Student: The target is a C40 family peptidase from an uncultured Bacteroides species: MRNDIRISEMKGCKETVKFFLAVLLAHSFVSCIGKRNIAHIDFNSLAKAGMKLGIEIAENDNHALFQEAAQWVGTPYKYGGNTKDGIDCSGLTCRIYERVYGIRLPRSSEQQYRTATHINTQKKSMKQGDLMFFRSSKSGNKCSHVGIYLKNKLFIHCSSSRGVIVERIDGVYWNDKWIGSSH

The starting design is a 69-residue minibinder: SRERLARELPEFLLFMAFAVRQLRVFARRDRDAGDDDDAARERNREGIEVLLRYARRSLEHLEEVAEAA

This is the structural model for those sequences.
Amino acid sequence: MRNDIRISEMKGCKETVKFFLAVLLAHSFVSCIGKRNIAHIDFNSLAKAGMKLGIEIAENDNHALFQEAAQWVGTPYKYGGNTKDGIDCSGLTCRIYERVYGIRLPRSSEQQYRTATHINTQKKSMKQGDLMFFRSSKSGNKCSHVGIYLKNKLFIHCSSSRGVIVERIDGVYWNDKWIGSSH
Amino acid sequence: SRERLARELPEFLLFMAFAVRQLRVFARRDRDAGDDDDAARERNREGIEVLLRYARRSLEHLEEVAEAA
């Protein structure tokens, strides 16, 4: 498996230019003497978040959620951790919820599940930012893992073997382990 | 203008360096996925396509700046 991609494969269809150009033009217009990079940095930060998540971020998405989630991608797993040097699944949800919503979640995934006021069991009804609860076995409803829904059946979580990553809920491993979501 | 291009070219190069680093992350995940983990491989392909779309948009913007110079 090769890990490089040629820049020449990026020559493009021009219909994608309008959105990108409009965003850049709006941001570059704010540029003044001595502030020439501020608008470009904000735009580049959102694009970098999308690239880290592997998610195209639309204007009507929750930008604060996606930018915060992206900062955690690649953080290694550490049981009981809550820093960029290592974090676990419920530590990740605690950090994101505090930063994005100002909400302090219980520290463990089980307590987050048990204290949720409403558990949605329909995958089609999930909304950006919902906590997503998972069981360890294919039977029962004991919560052992938690993540945060983003969009397009994608969620961010901290895997014990892979650290913080974005995965599909409808993949083989997670599809039968999801037990509900809560806002 | 040539002056605008001179300002934006370094920003573009830094952005593309970031894109290459993220591409290597996706490639590593694809390499590490199990042979029968089609969902993980498809997720990685989707992530690479999103990355390439962002990179293409950045390049197209730089080309328009260069043409206006």

Where do they meet?

Tutor: The binder's two helices lie against a target helix bearing Ala47, Lys48, Met51 and Lys52, and the following loop, Gly54 to Ile57. Binder Phe15, Phe18, Ala19, Leu51 and Tyr54 surround target Met51, while binder Arg53 and Arg57 pair with target Glu56. All structures and outcomes here come from computation, not experiment.

Student: The first round changes glutamate 46 to glutamine and valine 50 to arginine, in the second helix. What happens?

Tutor: The modelled interface deteriorates sharply, and no reliable pose emerges. Glu46 had a salt bridge with target Arg168, which neutral glutamine cannot form. Val50 rested on target Gly54, Ile55 and Glu56, where a long, charged arginine may not fit.

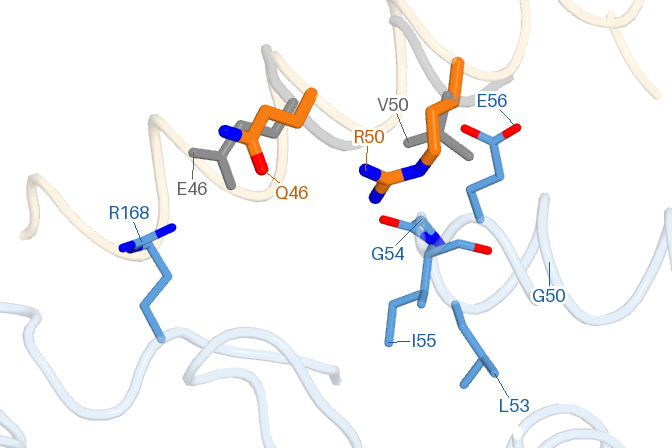
Arg50 and Gln46 are overlaid on the earlier pose near target Gly54, Glu56 and Arg168, with old side chains gray, new ones orange and target residues blue. These views use one predicted model apiece and draw its polar contacts as dashes; only those that persist from model to model count as bonds in the text.

Student: What about phenylalanine 18 to methionine, isoleucine 48 to phenylalanine and arginine 57 to tyrosine?

Tutor: A large predicted loss, again without a trustworthy pose. Phe18 covered target Lys48, Met51 and Lys52, Arg57 paired with target Glu56, and Ile48 had no stable contact. Losing the ring or the charge could be responsible.

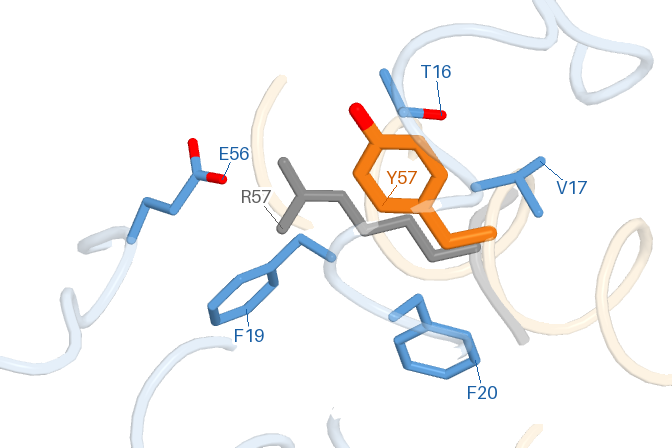
Tyr57 is overlaid on the earlier pose, with target Phe19, Phe20 and Glu56.

Student: And phenylalanine 26 to tryptophan, alanine 39 to lysine and arginine 56 to glutamine?

Tutor: This variant is predicted to bind much more weakly, and its placement is uncertain. Phe26 only grazed target Met51, Lys52 and Gly54, Ala39 grazed Gly171 and Val172, and Arg56 made no lasting contact. The larger side chains might crowd the edge, but such faint contacts explain little.

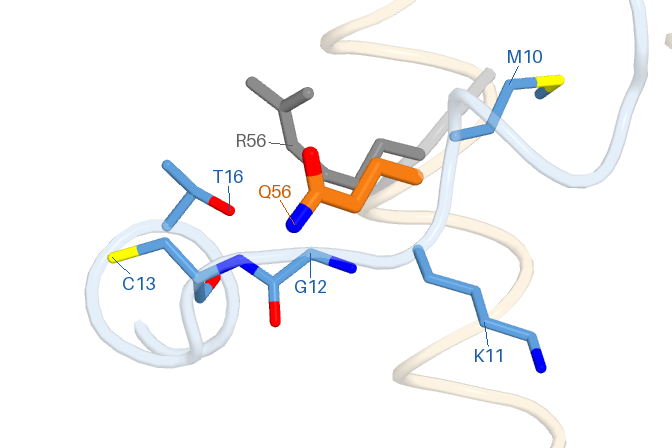
Gln56 is overlaid on the earlier pose, near target Met10, Lys11 and Cys13.

Student: Suppose we change arginine 53 to tyrosine and arginine 57 to isoleucine?

Tutor: That is expected to reduce affinity. Both salt bridges to target Glu56 disappear and the pose shifts. Tyr53 still leans on the glutamate, but Ile57 loses touch, suggesting that this acid prefers a positive partner.

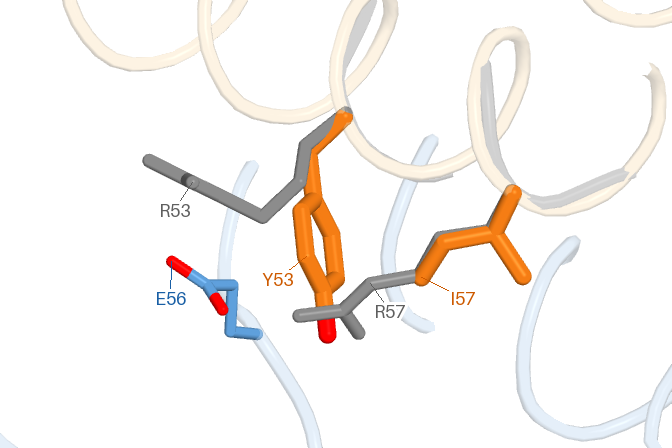
Tyr53 and Ile57 appear by target Glu56, with the old binder overlaid on the new pose.

Student: How do glutamate 11 to serine, alanine 39 to asparagine and tyrosine 54 to asparagine fare?

Tutor: They are predicted to be very harmful, leaving no dependable pose. Glu11 and Ala39 were peripheral, whereas Tyr54 lay against target Ala47, Gly50, Met51 and Glu56 and hydrogen-bonded to the Ile57 backbone. Asparagine is probably too short to do both jobs, making it the likeliest cause.

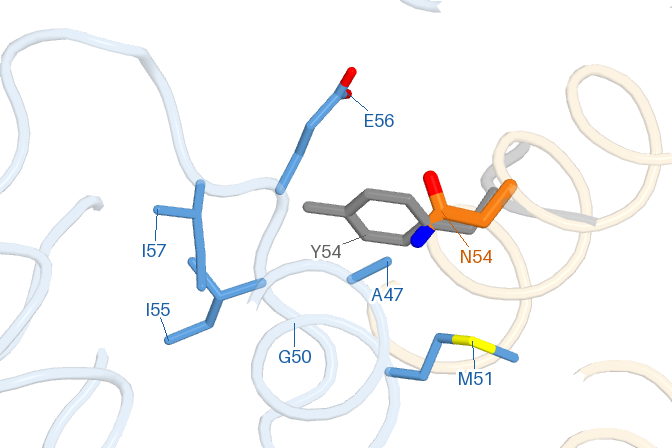
Asn54 is overlaid on the earlier pose, among target Ala47, Met51, Glu56 and Ile57.

Student: What comes of leucine 51 to threonine and leucine 52 to glutamate?

Tutor: The modelled interface improves, and this becomes the parent sequence. The smaller Thr51 still meets target Met51, while Glu52 brushes target Glu9 where leucine had no firm contact. The binder resettles, bringing Phe15 against target Asn44 and Phe26 against Gly54. That repositioning may be the benefit, though neither replacement can be credited alone.

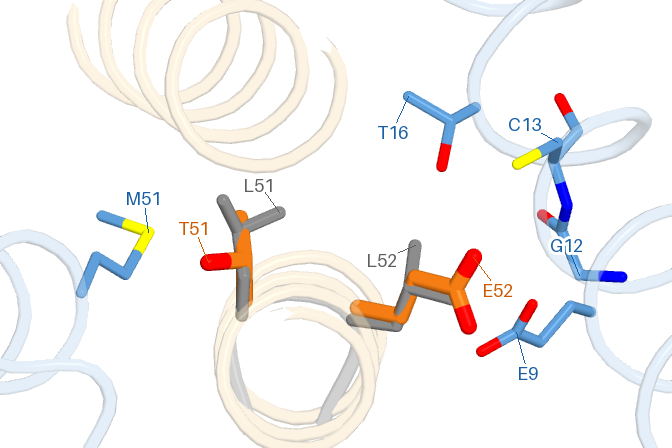
Thr51 and Glu52 appear with target Glu9 and Met51, the old binder overlaid on the new pose.

Student: In the first helix, what about phenylalanine 18 to tyrosine and leucine 23 to phenylalanine?

Tutor: The pair is predicted to be harmless, but no better, so the parent sequence stays. Tyr18 still covers target Lys48 and Met51 and adds a hydrogen bond to the Lys48 backbone. However, it leaves Lys52, and binder Phe15 slips off Asn44, so the effects may cancel. Neither residue at 23 engages the target.

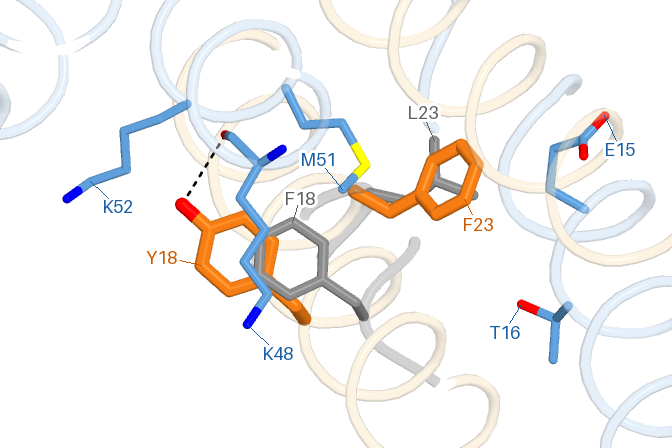
Tyr18 and Phe23 are shown with target Lys48, Met51 and Lys52.

Student: And alanine 19 to tryptophan with glutamine 22 to glutamate?

Tutor: The predicted loss is large. Trp19 keeps target Met51 and reaches Phe19 and Phe20, while Glu22 trades packing on Met51 and Lys52 for a salt bridge with Lys52. Binder Tyr54 also bonds to the Ile55 backbone. These gains don't explain the result; perhaps the bulky indole pushes the helix into a poorer position.

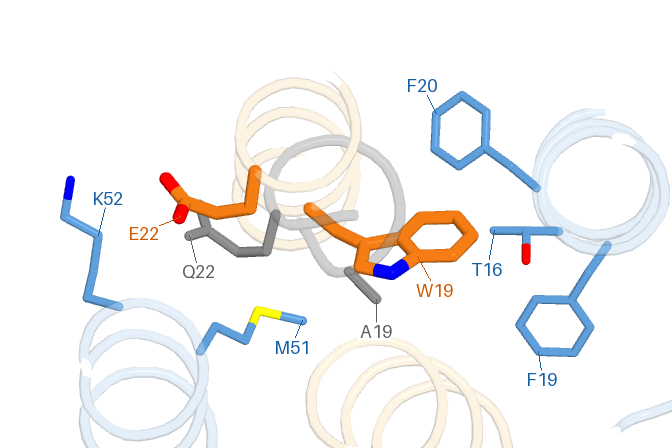
Trp19 and Glu22 are shown with target Phe19, Phe20, Met51 and Lys52.

Student: What do alanine 39 to glycine and arginine 43 to lysine do?

Tutor: The design is predicted to bind more weakly. Lys43 touches target Leu154 and Val166 but lacks arginine's hydrogen bond to the Gly54 backbone. Gly39 remains marginal and may loosen its helix. Binder Glu42 moves against target Arg168, apparently without compensating.

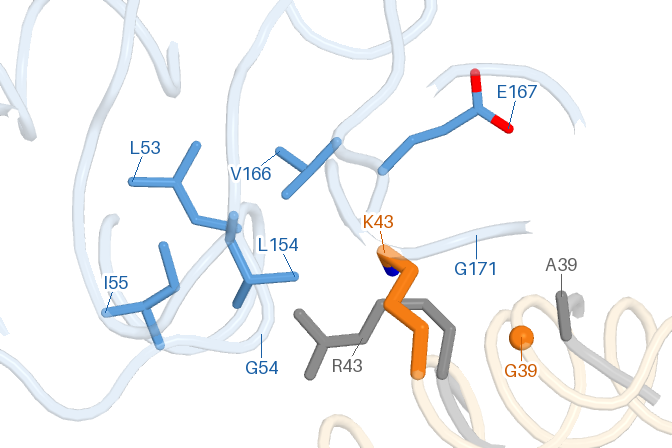
Lys43 and Gly39 are shown with target Gly54, Leu154, Val166 and Gly171.

Student: How about glutamate 11 to tryptophan and arginine 45 to valine?

Tutor: The modelled interface deteriorates. Glu11 skimmed target Ile41 and Asn44, whereas Trp11 rests on His40, and Val45 finds target Ile5 where arginine had no regular partner. The added packing leaves the loss unexplained, although both replacements remove charges that favor a soluble helix.

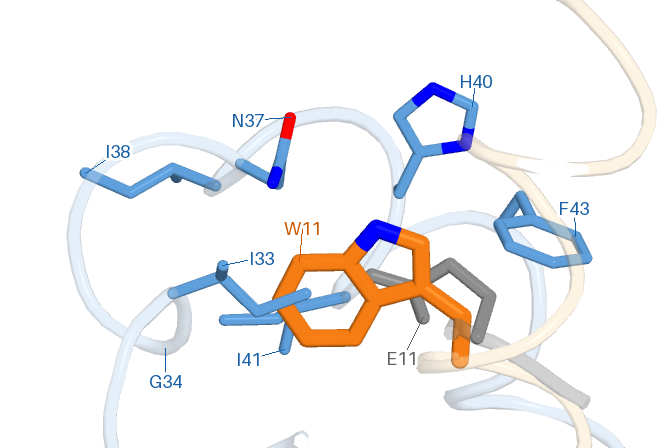
Trp11 is shown near target His40, Ile41 and Phe43.

Student: What if we change valine 20 to asparagine and arginine 43 to tryptophan?

Tutor: Those are expected to reduce affinity. Trp43 lies on target Leu154, Val166 and Arg168 but gives up the Gly54 backbone bond. Binder Asp37 newly meets target Val172, and Ala39 meets Arg168 and Asp170. Position 20 stays off the target, so polar asparagine might instead disturb the binder's own fold.

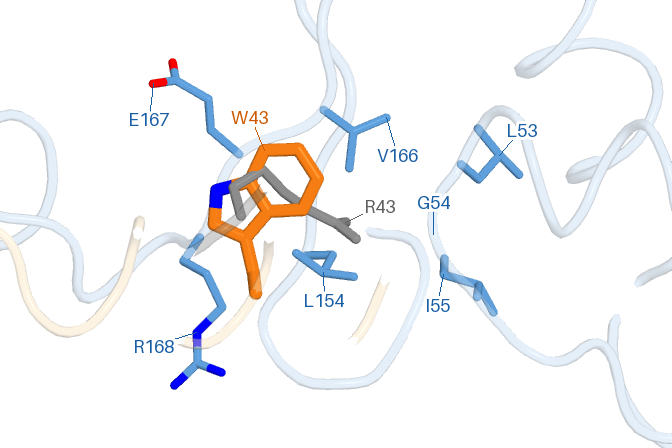
Trp43 is shown with target Gly54, Leu154, Val166 and Arg168.

Student: And proline 10 to valine with glutamate 11 to alanine?

Tutor: Predicted affinity is essentially unchanged, and the parent sequence is kept. Pro10's packing on target Ile33 goes, as does Glu11's light touch on Ile41 and Asn44. Neither side chain seems to contribute much.

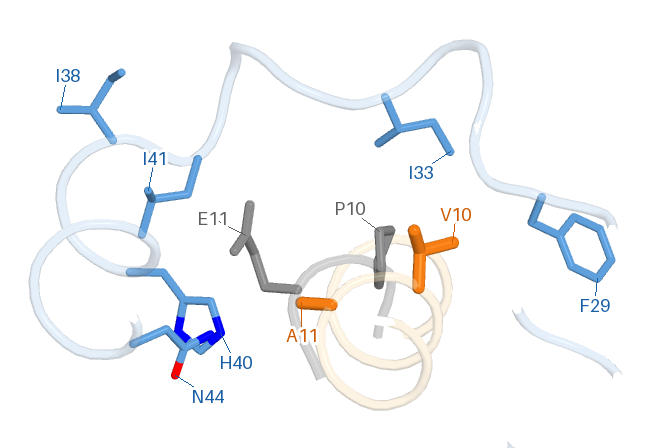
Val10 and Ala11 are shown near target Ile33, Ile41 and Asn44.

Student: What follows from alanine 17 to glutamate, phenylalanine 18 to glycine and arginine 24 to valine?

Tutor: They are predicted to be harmful. Gly18 hardly reaches target Met51, where the ring spanned Lys48, Met51 and Lys52. Glu17 loses alanine's contact with target Val23, Val24 loses a faint one with Phe20, and binder Phe15 leaves Asn44. New bonds from binder Gln22 and Tyr54 to the target backbone apparently cannot make up for the missing packing.

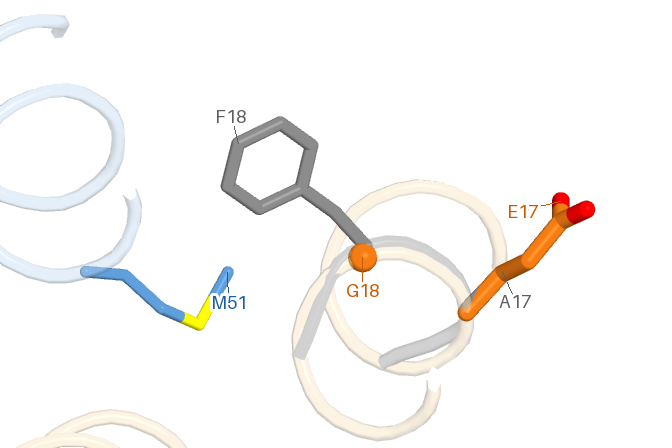
Gly18 and Glu17 appear with target Met51, the old binder overlaid on the new pose.

Student: What about leucine 14 to aspartate and phenylalanine 15 to leucine?

Tutor: A predicted gain, and both enter the parent sequence. Leu14 touched target Val30; in the shifted pose, Asp14 forms a salt bridge with target Lys48. Leu15 lets go of Asn44 but keeps Ala47, Lys48 and Met51. The pair plausibly suits lysine's two parts, with leucine against its carbon chain and aspartate at its charged tip.

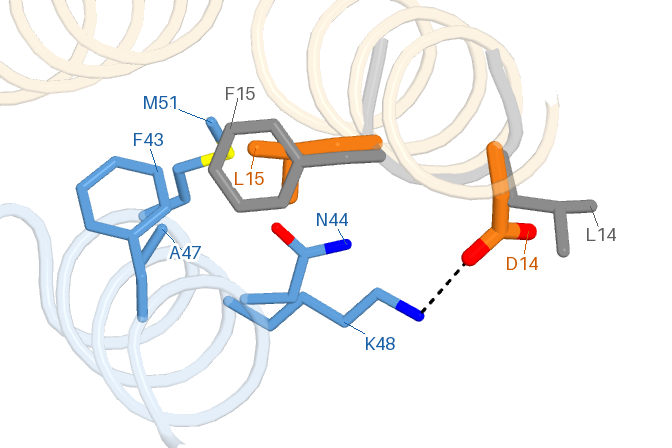
Asp14 and Leu15 appear with target Ala47, Lys48 and Met51, the old binder overlaid on the new pose.

Student: How do glutamate 11 to glutamine, glutamine 22 to lysine and histidine 61 to tyrosine compare?

Tutor: This variant is predicted to bind more weakly. Gln11 retains the bond from its backbone to target Asn44 and adds another, while Tyr61 rests on target His40 as histidine did. Lys22 keeps target Met51 but loses Lys52, possibly because the two lysines repel.

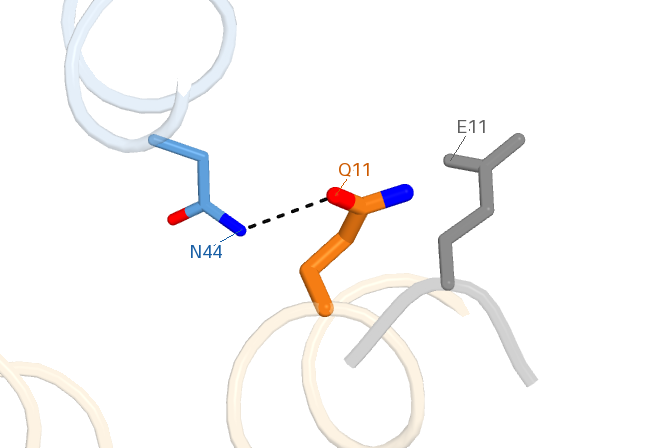
Gln11 is shown with target Asn44.

Student: And leucine 13 to glycine with methionine 16 to tyrosine?

Tutor: The modelled interface deteriorates. Leu13 only brushed target Leu21, neither new residue holds a contact, and binder Arg43 gains a bond to the Leu53 backbone. The contacts offer no explanation, though glycine may destabilize the first helix.

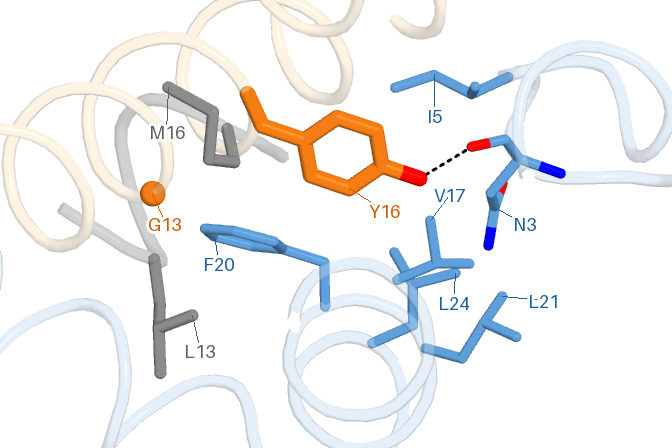
Gly13 and Tyr16 are shown with target Phe20, Leu21 and Leu24.

Student: What happens with phenylalanine 26 to tyrosine, arginine 43 to histidine and serine 58 to alanine?

Tutor: Together they are expected to enhance affinity, giving a new parent sequence. Phe26 scarcely met the target, but Tyr26 hydrogen-bonds to the backbone of Met51, Lys52 and Gly54, where a hydroxyl suits the exposed end of a helix. His43 gives up the Gly54 bond and lies on target Leu154, Val166 and Arg168. Ala58, like serine, touches target Phe43.

Binder Arg29 and Asp37 gain bonds to the backbone of target Val166 and Val172, respectively, while Glu46 loses its salt bridge. Trp43 had the same partners as His43 in a losing variant, so Tyr26 is a tempting explanation, but it is never tested alone.

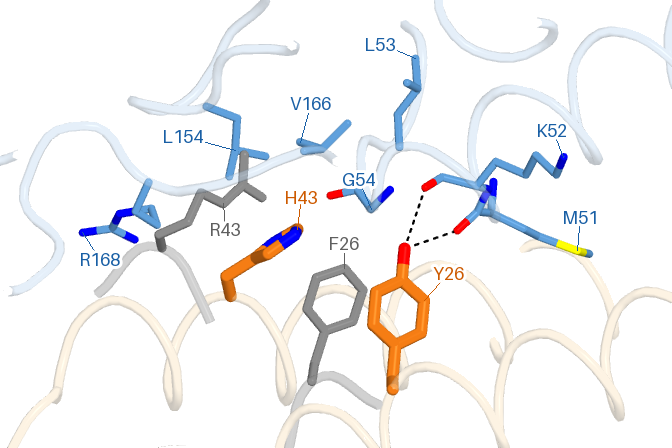
Tyr26 and His43 are shown with target Met51, Lys52, Gly54, Leu154, Val166 and Arg168.

Student: What about aspartate 36 to methionine, in the loop, and threonine 51 to methionine?

Tutor: The modelled interface deteriorates badly. Met36 loses aspartate's slight contact with target Val172. The binder's Met51 still touches the target's Met51, but the pose moves, breaking Tyr26's bonds to target Lys52 and Gly54 and Arg29's to Val166. The longer side chain may wedge the partners apart.

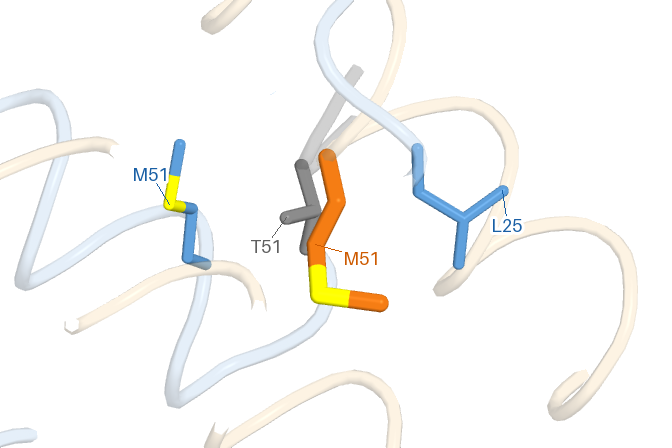
The binder's new Met51 is shown with target Leu25 and Met51.

Student: Which design is best overall?

Tutor: The parent sequence carrying Asp14, Leu15, Tyr26, His43, Thr51, Glu52 and Ala58. It is predicted to bind much more tightly than the starting design, with a confidently modelled interface: SRERLARELPEFLDLMAFAVRQLRVYARRDRDAGDDDDAAREHNREGIEVTERYARRALEHLEEVAEAA

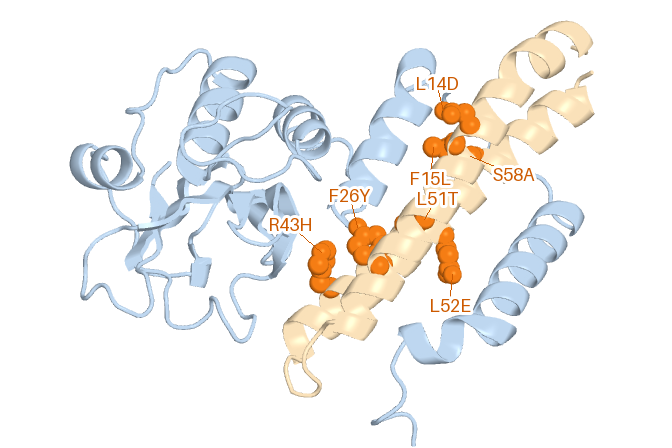
The final complex has the target in pale blue, the binder in pale orange and side chains differing from the start as orange spheres.

Student: So what does this target want from a binder?

Tutor: Since replacements come in groups, the preferences are inferred. The predictions favor close packing around target Met51, using binder Leu15, an aromatic ring at 18, small Ala19 and compact Thr51. They favor Tyr54 and Val50 along the adjoining loop, and Tyr26 bonding to the backbone where the target helix ends. Around that core, they favor complementary charges: Asp14 for target Lys48, Arg53 and Arg57 for Glu56, and Glu42 for Arg168, which His43 also touches along with Leu154 and Val166.

They disfavor extra bulk at binder positions 19 and 51, shrinking 18 or 54, charge at 22 or 50, removing both arginines beside target Glu56, and glycine within the helices. Extra contacts alone do not ensure a predicted gain.